Antibody variants against the Mu-like prophage FluMu N-terminal domain-containing protein

The target was the Mu-like prophage FluMu N-terminal domain-containing protein of Gammaproteobacteria.

Target sequence: MNQRLFIRSKNRQGFRRAGAFFPSEGKMIDPTDFTEHQWAQIKAEPLLTVMEGAEAPVDDTPRELIENIVEAIGMINPDKKPPVKDLENIIGQDITAAQRDRAWAIYQARVAEG

Starting Fv, numbered sequentially along each chain: VH: QVQLQESGPGLVKPSETLSLTCTVSGFSDSPYHNHWVRQAPGKGLEWLGVIYSTGSTDYNTPFTSRLTISVDTSKNQFSLKLSSVTAADTAVYYCARGNITHLDHWGQGTLVTVSS VL: EIVLTQSPDFQSVTPKEKVTITCRASQSVGFLLHWYQQKPDQSPKLLIKHTKTLESGIPSRFSGSGSGTDFTLTINSLEAEDAATYYCQQAFKNPGTFGQGTKLEIK

The predicted pose of the binder on its target:
Amino acid sequence: MNQRLFIRSKNRQGFRRAGAFFPSEGKMIDPTDFTEHQWAQIKAEPLLTVMEGAEAPVDDTPRELIENIVEAIGMINPDKKPPVKDLENIIGQDITAAQRDRAWAIYQARVAEG
Amino acid sequence: QVQLQESGPGLVKPSETLSLTCTVSGFSDSPYHNHWVRQAPGKGLEWLGVIYSTGSTDYNTPFTSRLTISVDTSKNQFSLKLSSVTAADTAVYYCARGNITHLDHWGQGTLVTVSS
Amino acid sequence: EIVLTQSPDFQSVTPKEKVTITCRASQSVGFLLHWYQQKPDQSPKLLIKHTKTLESGIPSRFSGSGSGTDFTLTINSLEAEDAATYYCQQAFKNPGTFGQGTKLEIK
């Protein structure tokens, strides 16, 4: 089970190939979702970057930090995704936009449930 | 594991300053905020104030003129000073810690009696 | 200033019953509402954070629900060890205020 691949588009709007859409931020792909022919098309496409194994992005953010960001978002009670800097001011620690985006998705899910 | 322990005099005379120390042991690799909460005998919990990881403080409104919370990072301690105490300040005093808002670590509490 | 009002103040309960405790905030606190348990002569213990997220090590018979101004702690199939006083805490604005508490005793 080390065959998961990370595929991203060099095109900012994403790119469609072999019947699938690949966003510019990339997504994890199970290669068994494609035939050998489709896979050859994907590997040959110059607008797609295919990353294997250890080259794939790893999100090792502690769960505690993500929960802290979710709490900070809740204290702001925003209409839209808060700037990273506003969250850093509340938390007292540097965070990344990716960490903020992950926390924002969790926050939105919790608000939708309630 | 983070552990908290309150220490200080159990008896304080009226009009004097109540002074308590919370000693923190263990390690956390995320920011934390240090709180004081008290509970008068037979009563509920009353939040007193917090010192944030940044060093800023925030105090419950009735205590803004009498309360000081401070930190000594070299000793892993934070402190409470409550001036001009009366019998109404008799309570169990807890130190507590939270990442931002929820208090997931509490000391054992220490009873402080204000009496002549 | 956000006032939290719990109901009931006191409840005498039988083991295995479902118990419901409510907390009403004087203004919206979003999902930033926490629940604590305090047994006699012990420190408070965090049970539930962010309205419904169980703290690690807390039995699944505890659950939380609600949003905004109205929140509920539920103990599904009460056990004798659950006899305690329960407090809600809002964390939306400092000062982070507590409700007045709800004491559960075993019949």
């Amino acid at each position: 089970m080390n065959q998961r691949l990370f595929i991203r588009s060099k095109n900012r709007q994403g790119f469609r190939r072999a019947g699938a859409f690949f966003p510019s931020e990339g997504k994890m792909i199970d290669p068994t979702d494609f035939t050998e022919h489709q896979w050859a098309q994907i590997k040959a496409e110059p607008l797609l970057t295919v990353m294997e194994g250890a080259e794939a992005p790893v999100d090792d953010t502690p769960r505690e930090l993500i929960e802290n960001i979710v709490e900070a978002i809740g204290m702001i009670n925003p209409d839209k995704k808060p700037p990273v800097k506003d969250l850093e001011n509340i938390i007292g620690q540097d965070i990344t936009a990716a960490q903020r985006d992950r926390a924002w998705a969790i926050y939105q899910a919790r608000v939708a449930e309630g | 594991q983070v552990q908290l322990q309150e220490s200080g005099p159990g008896l304080v005379k009226p009009s004097e300053t109540l002074s308590l120390t919370c000693t923190v042991s263990g390690f956390s690799d995320s920011p934390y905020h240090n709180h004081w909460v008290r509970q008068a005998p037979g009563k509920g919990l009353e939040w007193l104030g917090v010192i944030y990881s940044t060093g800023s403080t925030d105090y419950n409104t009735p205590f803004t003129s009498r309360l000081t919370i401070s930190v000594d990072t070299s000793k892993n301690q934070f402190s409470l000073k409550l001036s001009s105490v009366t019998a109404a300040d008799t309570a169990v005093y807890y130190c507590a810690r939270g990442n931002i808002t929820h208090l997931d670590h509490w000391g054992q509490g220490t009873l402080v009696t204000v009496s002549s | 200033e956000i006032v939290l009002t719990q109901s009931p103040d006191f409840q005498s309960v039988t083991p295995k019953e479902k118990v419901t405790i409510t907390c009403r905030a004087s203004q919206s606190v979003g999902f930033l509402l926490h629940w604590y348990q305090q047994k006699p002569d012990q420190s408070p213990k965090l049970l539930i954070k962010h309205t419904k997220t169980l703290e690690s090590g807390i039995p699944s018979r505890f659950s939380g629900s609600g949003s905004g101004t109205d929140f509920t702690l539920t103990i599904n199939s009460l056990e004798a060890e659950d006899a305690a006083t329960y407090y809600c805490q809002q964390a939306f604005k400092n000062p982070g205020t507590f409700g007045q508490g709800t004491k559960l005793e075993i019949k």

None of these antibodies was made or assayed; all structures and outcomes are predictions.

1. The first mutant had leucine in place of VH Pro31 and tyrosine in place of VL Phe92. Neither old residue had assignable contacts, since the starting Fv could not be placed reliably on the target. The mutant ranked better and became the current lead. Leu31 lay against target Pro62 and Leu65, and Tyr92 against target Gly74 and Met75. Either largely nonpolar contact could have helped anchor the antibody.

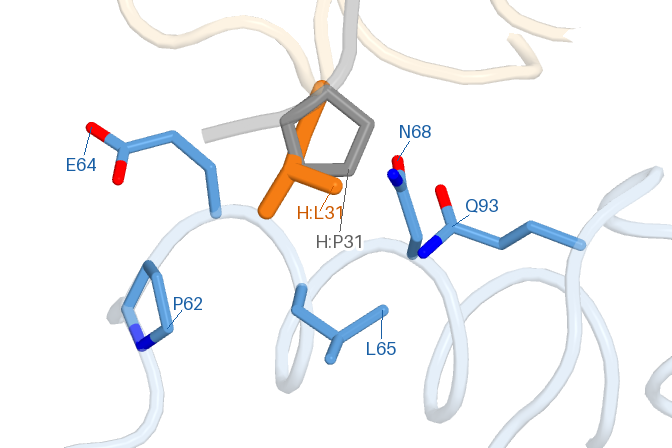
Leucine (orange) in place of VH Pro31 (gray, superimposed), with target Pro62, Leu65 and their neighbours in blue. In every panel, a dashed line is a polar contact in that particular model; the description keeps to bonds found in a majority of the models.

2. Three VH swaps put threonine in place of His33, lysine in place of Asn99 and tyrosine in place of Ile100. His33 had grazed target Asn68 and Ile91, Ile100 had rested against both, and Asn99 had hydrogen-bonded to target Glu67. The combination ranked worse. No dependable binding mode emerged; tyrosine may have been too bulky for the isoleucine site.

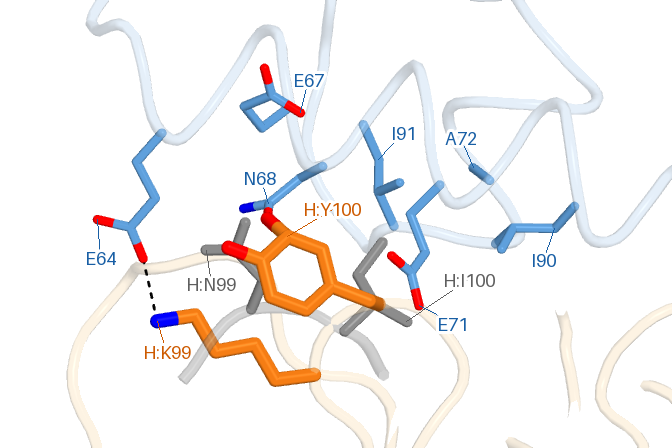
Tyrosine in place of VH Ile100 and lysine in place of VH Asn99, near target Glu67, Asn68 and Ile91.

3. Next came asparagine in place of VH His102 and tyrosine in place of VL His50. Both histidines had hydrogen-bonded to target Glu71, and His50 also to target Arg110. This mutant ranked worse than the current lead, and its placement was uncertain. The shorter amide or the longer phenol may have missed the geometry those bonds required.

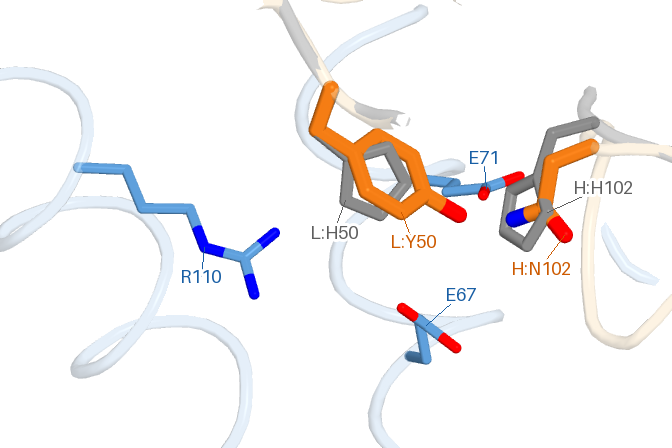
Tyrosine in place of VL His50 and asparagine in place of VH His102, overlaid beside target Glu67, Glu71 and Arg110.

4. Proline returned in place of VH Leu31, with serine in place of VH Thr101. Leu31 had touched target Pro62 and Leu65, while Thr101 had hydrogen-bonded to target Glu71 through both backbone and side chain. The pair ranked worse, without a settled orientation. Serine retained a hydroxyl, so losing threonine's methyl or leucine's nonpolar reach was a plausible cause.

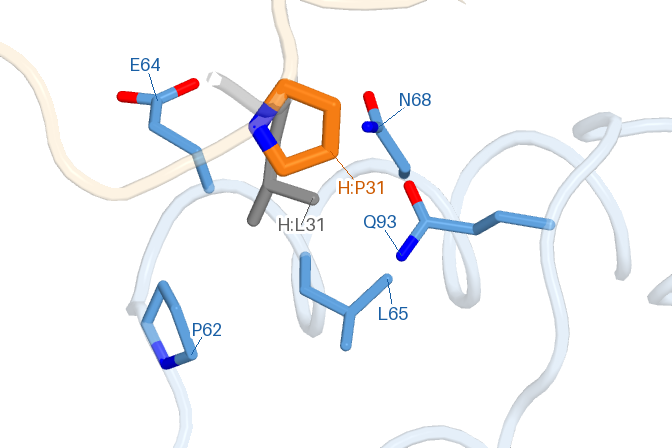
Proline in place of VH Leu31, near target Pro62 and Leu65.

5. VL received histidine in place of Lys49 and glutamine in place of His50. Lys49, a framework residue, had formed a salt bridge with target Glu67, and His50 had linked target Glu71 and Arg110. The result ranked worse and gave no trustworthy contacts. A mostly neutral histidine probably could not sustain the salt bridge, though glutamine may also have contributed.

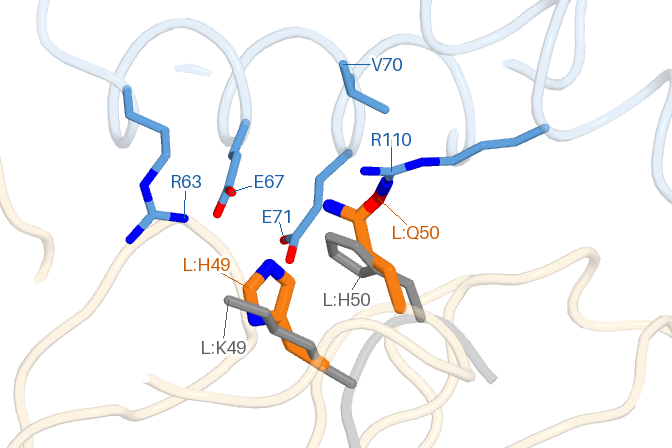
Glutamine in place of VL His50 and histidine in place of VL Lys49, near target Glu67, Glu71 and Arg110.

6. This mutant carried histidine in place of VH Tyr32 and valine in place of VL Phe31. Tyr32 had leaned on target Glu64, and Phe31 had covered target Val70, Gly74 and Tyr107. It ranked far worse, leaving the complex ill defined. The smaller side chains probably covered less of the target's helical surface.

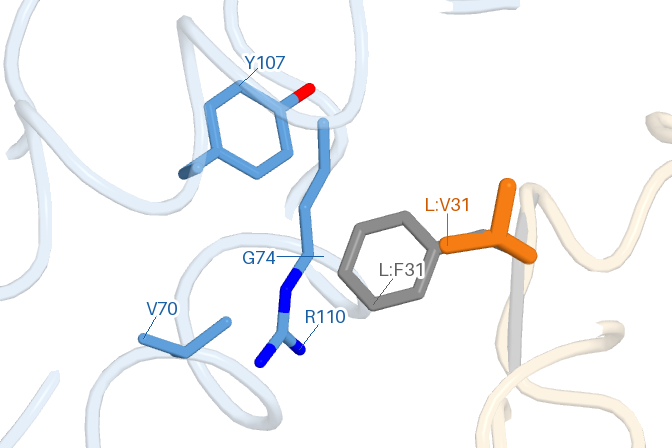
Valine in place of VL Phe31, overlaid beside target Val70, Gly74 and Tyr107.

7. Aspartate in place of VH Tyr32, the neighbour of target Glu64, was paired with isoleucine in place of VL Leu32, which had touched target Glu71, Gly74 and Met75. Together they ranked far worse, with no clear docking position. Aspartate may have repelled the glutamate, or isoleucine's branch near the backbone may have fitted poorly against the helix.

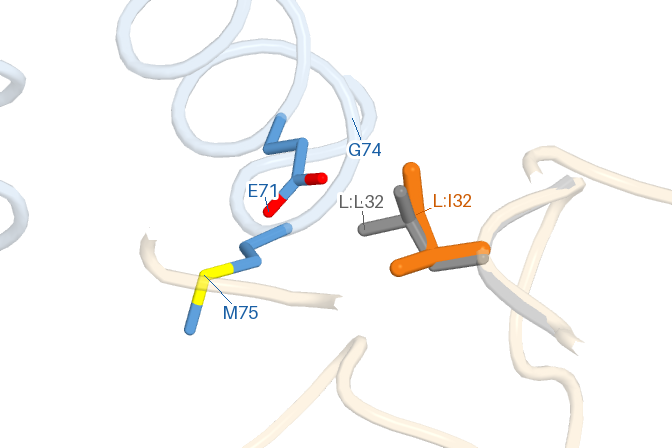
Isoleucine in place of VL Leu32, overlaid beside target Glu71, Gly74 and Met75.

8. Aspartate went in place of both VH Leu31 and VH Asn99, and tyrosine in place of VL Phe31. The old residues had met the target around Leu65, Glu67 and Tyr107, respectively. The mutant ranked far worse and could not be positioned reliably. Added negative charge near target Glu64 and Glu67 was a likely cost, although tyrosine's effect was not isolated.

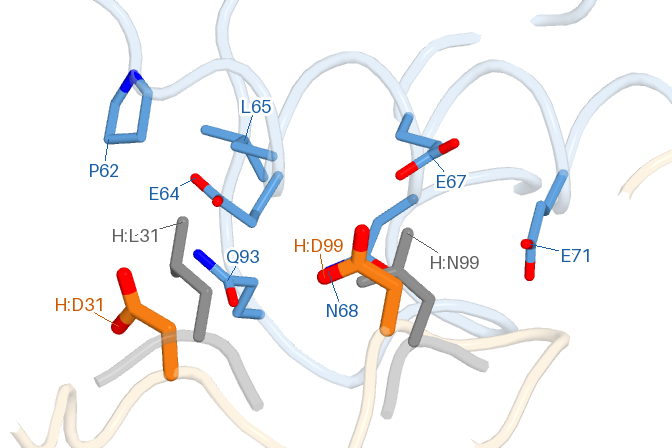
Aspartate in place of VH Leu31 and VH Asn99, overlaid beside target Glu64, Leu65 and Glu67.

9. VH took tyrosine in place of His33 and proline in place of Ser53. His33 had only brushed target Asn68 and Ile91, and Ser53 target Gln93. Ranking better, this became the current lead. Tyr33 settled against Asn68 and Ile91 and hydrogen-bonded to the latter's backbone, while Pro53 stayed peripheral, so tyrosine's reach was the likelier explanation. Elsewhere, VL Lys52 gained a salt bridge to target Glu113, and VH Ser30 took over from VH Tyr32 against target Glu64. VH Leu31 lost target Pro62, and VH Ile100 lost its backbone bond to target Glu71.

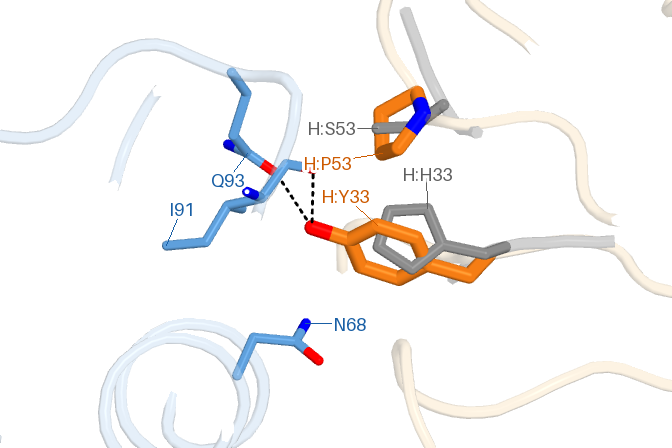
Tyrosine in place of VH His33 and proline in place of VH Ser53, near target Asn68, Ile91 and Gln93.

10. Arginine in place of VH Tyr52 accompanied histidine in place of VH Asn99. Tyr52 had rested on target Ile91; Asn99 had hydrogen-bonded to target Glu67 and touched target Asn68. The mutant ranked better and took over as the current lead. His99 kept both interactions and reached target Glu64, where VH Tyr32 again replaced VH Ser30. Arg52 merely skimmed target Ile90 through Gly92. Histidine's broader ring may have helped, as may arginine's charge on an acidic target.

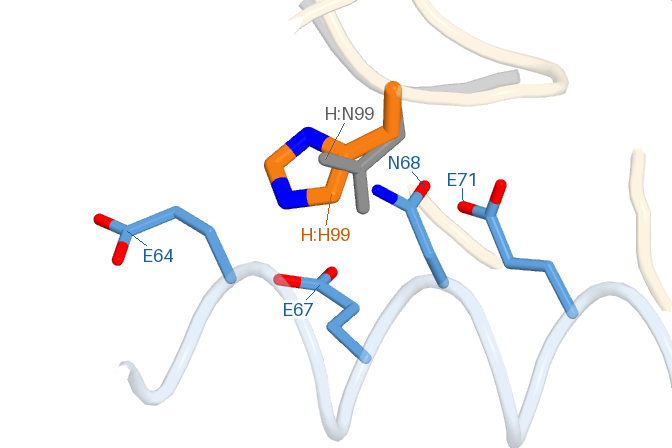
Histidine in place of VH Asn99, near target Glu64, Glu67 and Asn68.

11. The next swaps were proline in place of VH Thr101 and arginine in place of VL Lys49. Thr101 had hydrogen-bonded to target Glu71 and touched target Met75, and Lys49 had paired with target Glu67. The mutant ranked far worse, its interface unresolved. Arginine preserved the charge, so suspicion fell mainly on proline, which has neither a backbone NH nor a hydroxyl to offer a carboxylate.

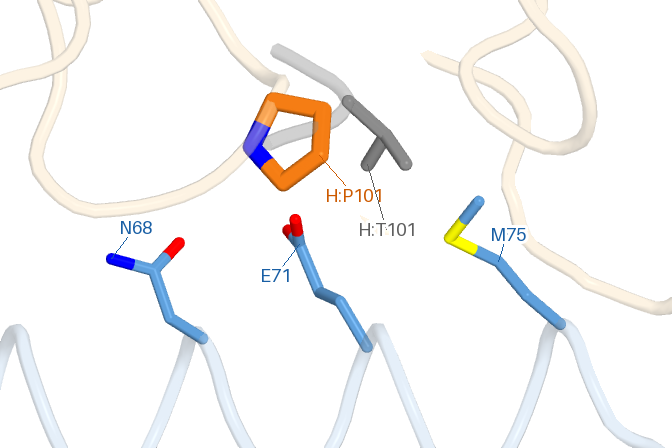
Proline in place of VH Thr101, overlaid beside target Asn68, Glu71 and Met75.

12. Asparagine in place of VH His99 came with phenylalanine in place of VH Ile100. His99 had spanned target Glu64, Glu67 and Asn68, and Ile100 had nestled among target Asn68, Met75 and Ile91. This pair ranked far worse and yielded no credible arrangement. Asparagine had served in earlier leads, suggesting that the rigid phenyl ring crowded its site.

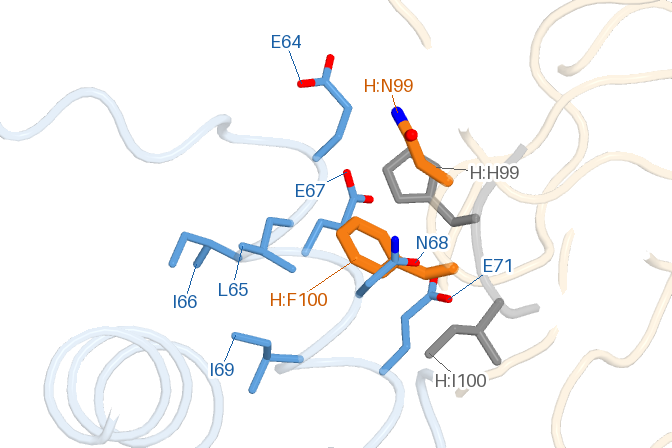
Phenylalanine in place of VH Ile100 and asparagine in place of VH His99, overlaid beside target Glu64, Glu67 and Asn68.

13. Asparagine in place of VH His99 was also tried with isoleucine in place of VL Val29. Unlike His99, Val29 had made no consistent target contact. The mutant ranked worse. Asn99 kept the bond to target Glu67 and the contact with target Asn68 but missed target Glu64, while Ile29 stayed off the interface. This pointed to histidine's extra reach, though an indirect effect of Ile29 remained possible.

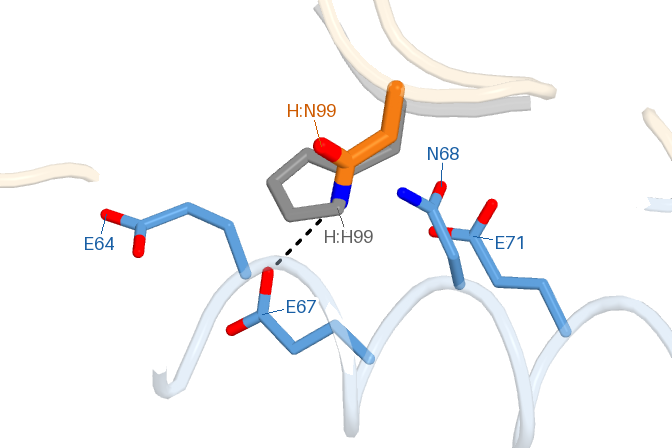
Asparagine in place of VH His99, near target Glu64, Glu67 and Asn68.

14. VH was given arginine in place of Tyr33 and isoleucine in place of Thr101. The old residues had hydrogen-bonded to the backbone of target Ile91 and to target Glu71, respectively. Against the current lead, this ranked far worse. Its contacts could not be established, but losing either hydroxyl, or setting a nonpolar side chain against the glutamate, could explain the drop.

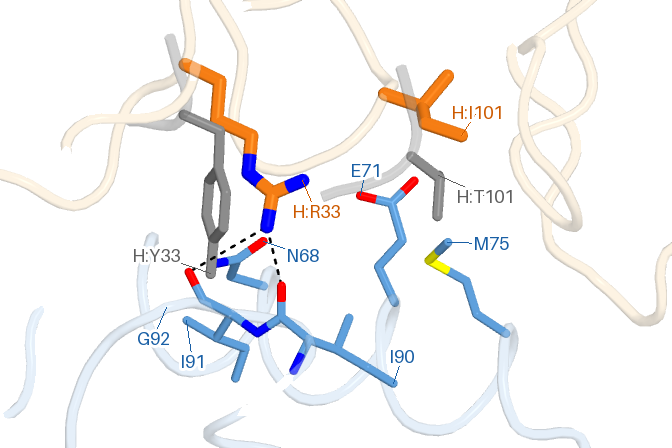
Arginine in place of VH Tyr33 and isoleucine in place of VH Thr101, near target Glu71, Met75 and Ile91.

15. Tyrosine in place of VH Leu31 joined asparagine in place of VH Thr54 and arginine in place of VL Lys93. In the current lead, Leu31 had touched target Pro62, Thr54 had hydrogen-bonded to the backbone of target Gly92, and Lys93 had lacked a lasting contact. The mutant ranked better and was kept. Tyr31 spread across target Pro62, Leu65 and Gln93, its backbone bonding to target Asn68. Asn54 met Gly92 through a bond between backbones, and Arg93 hydrogen-bonded to the backbone of target Met75. The larger ring and the new arginine bond were plausible contributors, but neither was isolated.

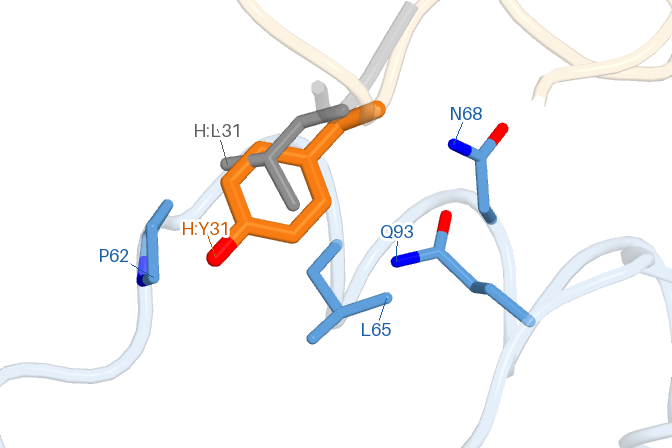
Tyrosine in place of VH Leu31, near target Pro62, Leu65, Asn68 and Gln93.

Mutant 15, which also carried the swaps of mutants 1, 9 and 10 apart from VH Leu31, was the best overall. It ranked far better than the start, with moderate confidence in its predicted interface.

Final sequence: VH: QVQLQESGPGLVKPSETLSLTCTVSGFSDSYYYNHWVRQAPGKGLEWLGVIRPNGSTDYNTPFTSRLTISVDTSKNQFSLKLSSVTAADTAVYYCARGHITHLDHWGQGTLVTVSS VL: EIVLTQSPDFQSVTPKEKVTITCRASQSVGFLLHWYQQKPDQSPKLLIKHTKTLESGIPSRFSGSGSGTDFTLTINSLEAEDAATYYCQQAYRNPGTFGQGTKLEIK

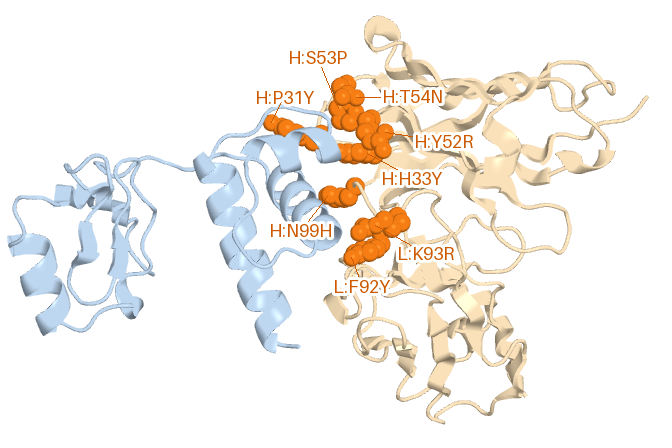
The final complex, with the target pale blue, the antibody pale orange and side chains changed from the start as orange spheres.

The predictions favored hydrogen-bond donors and positive charge along the target's acidic helix: VH Thr101, VH His102 and VL His50 around Glu71, and VH His99 and VL Lys49 at Glu67. Beside these, they favored aliphatic side chains at VH Ile100, near target Met75 and Ile91, and at VL Leu32, over target Gly74. Aromatic rings suited the flanks, with VH Tyr31, Tyr32 and Tyr33 on target Leu65, Glu64 and Ile91, and VL Phe31 and Tyr92 on target Tyr107 and Met75. Although swaps always came in groups, the predictions weighed against aspartate near the glutamates, smaller side chains at the aromatic positions, bulky rings at VH position 100, and disturbing the donors around target Glu71.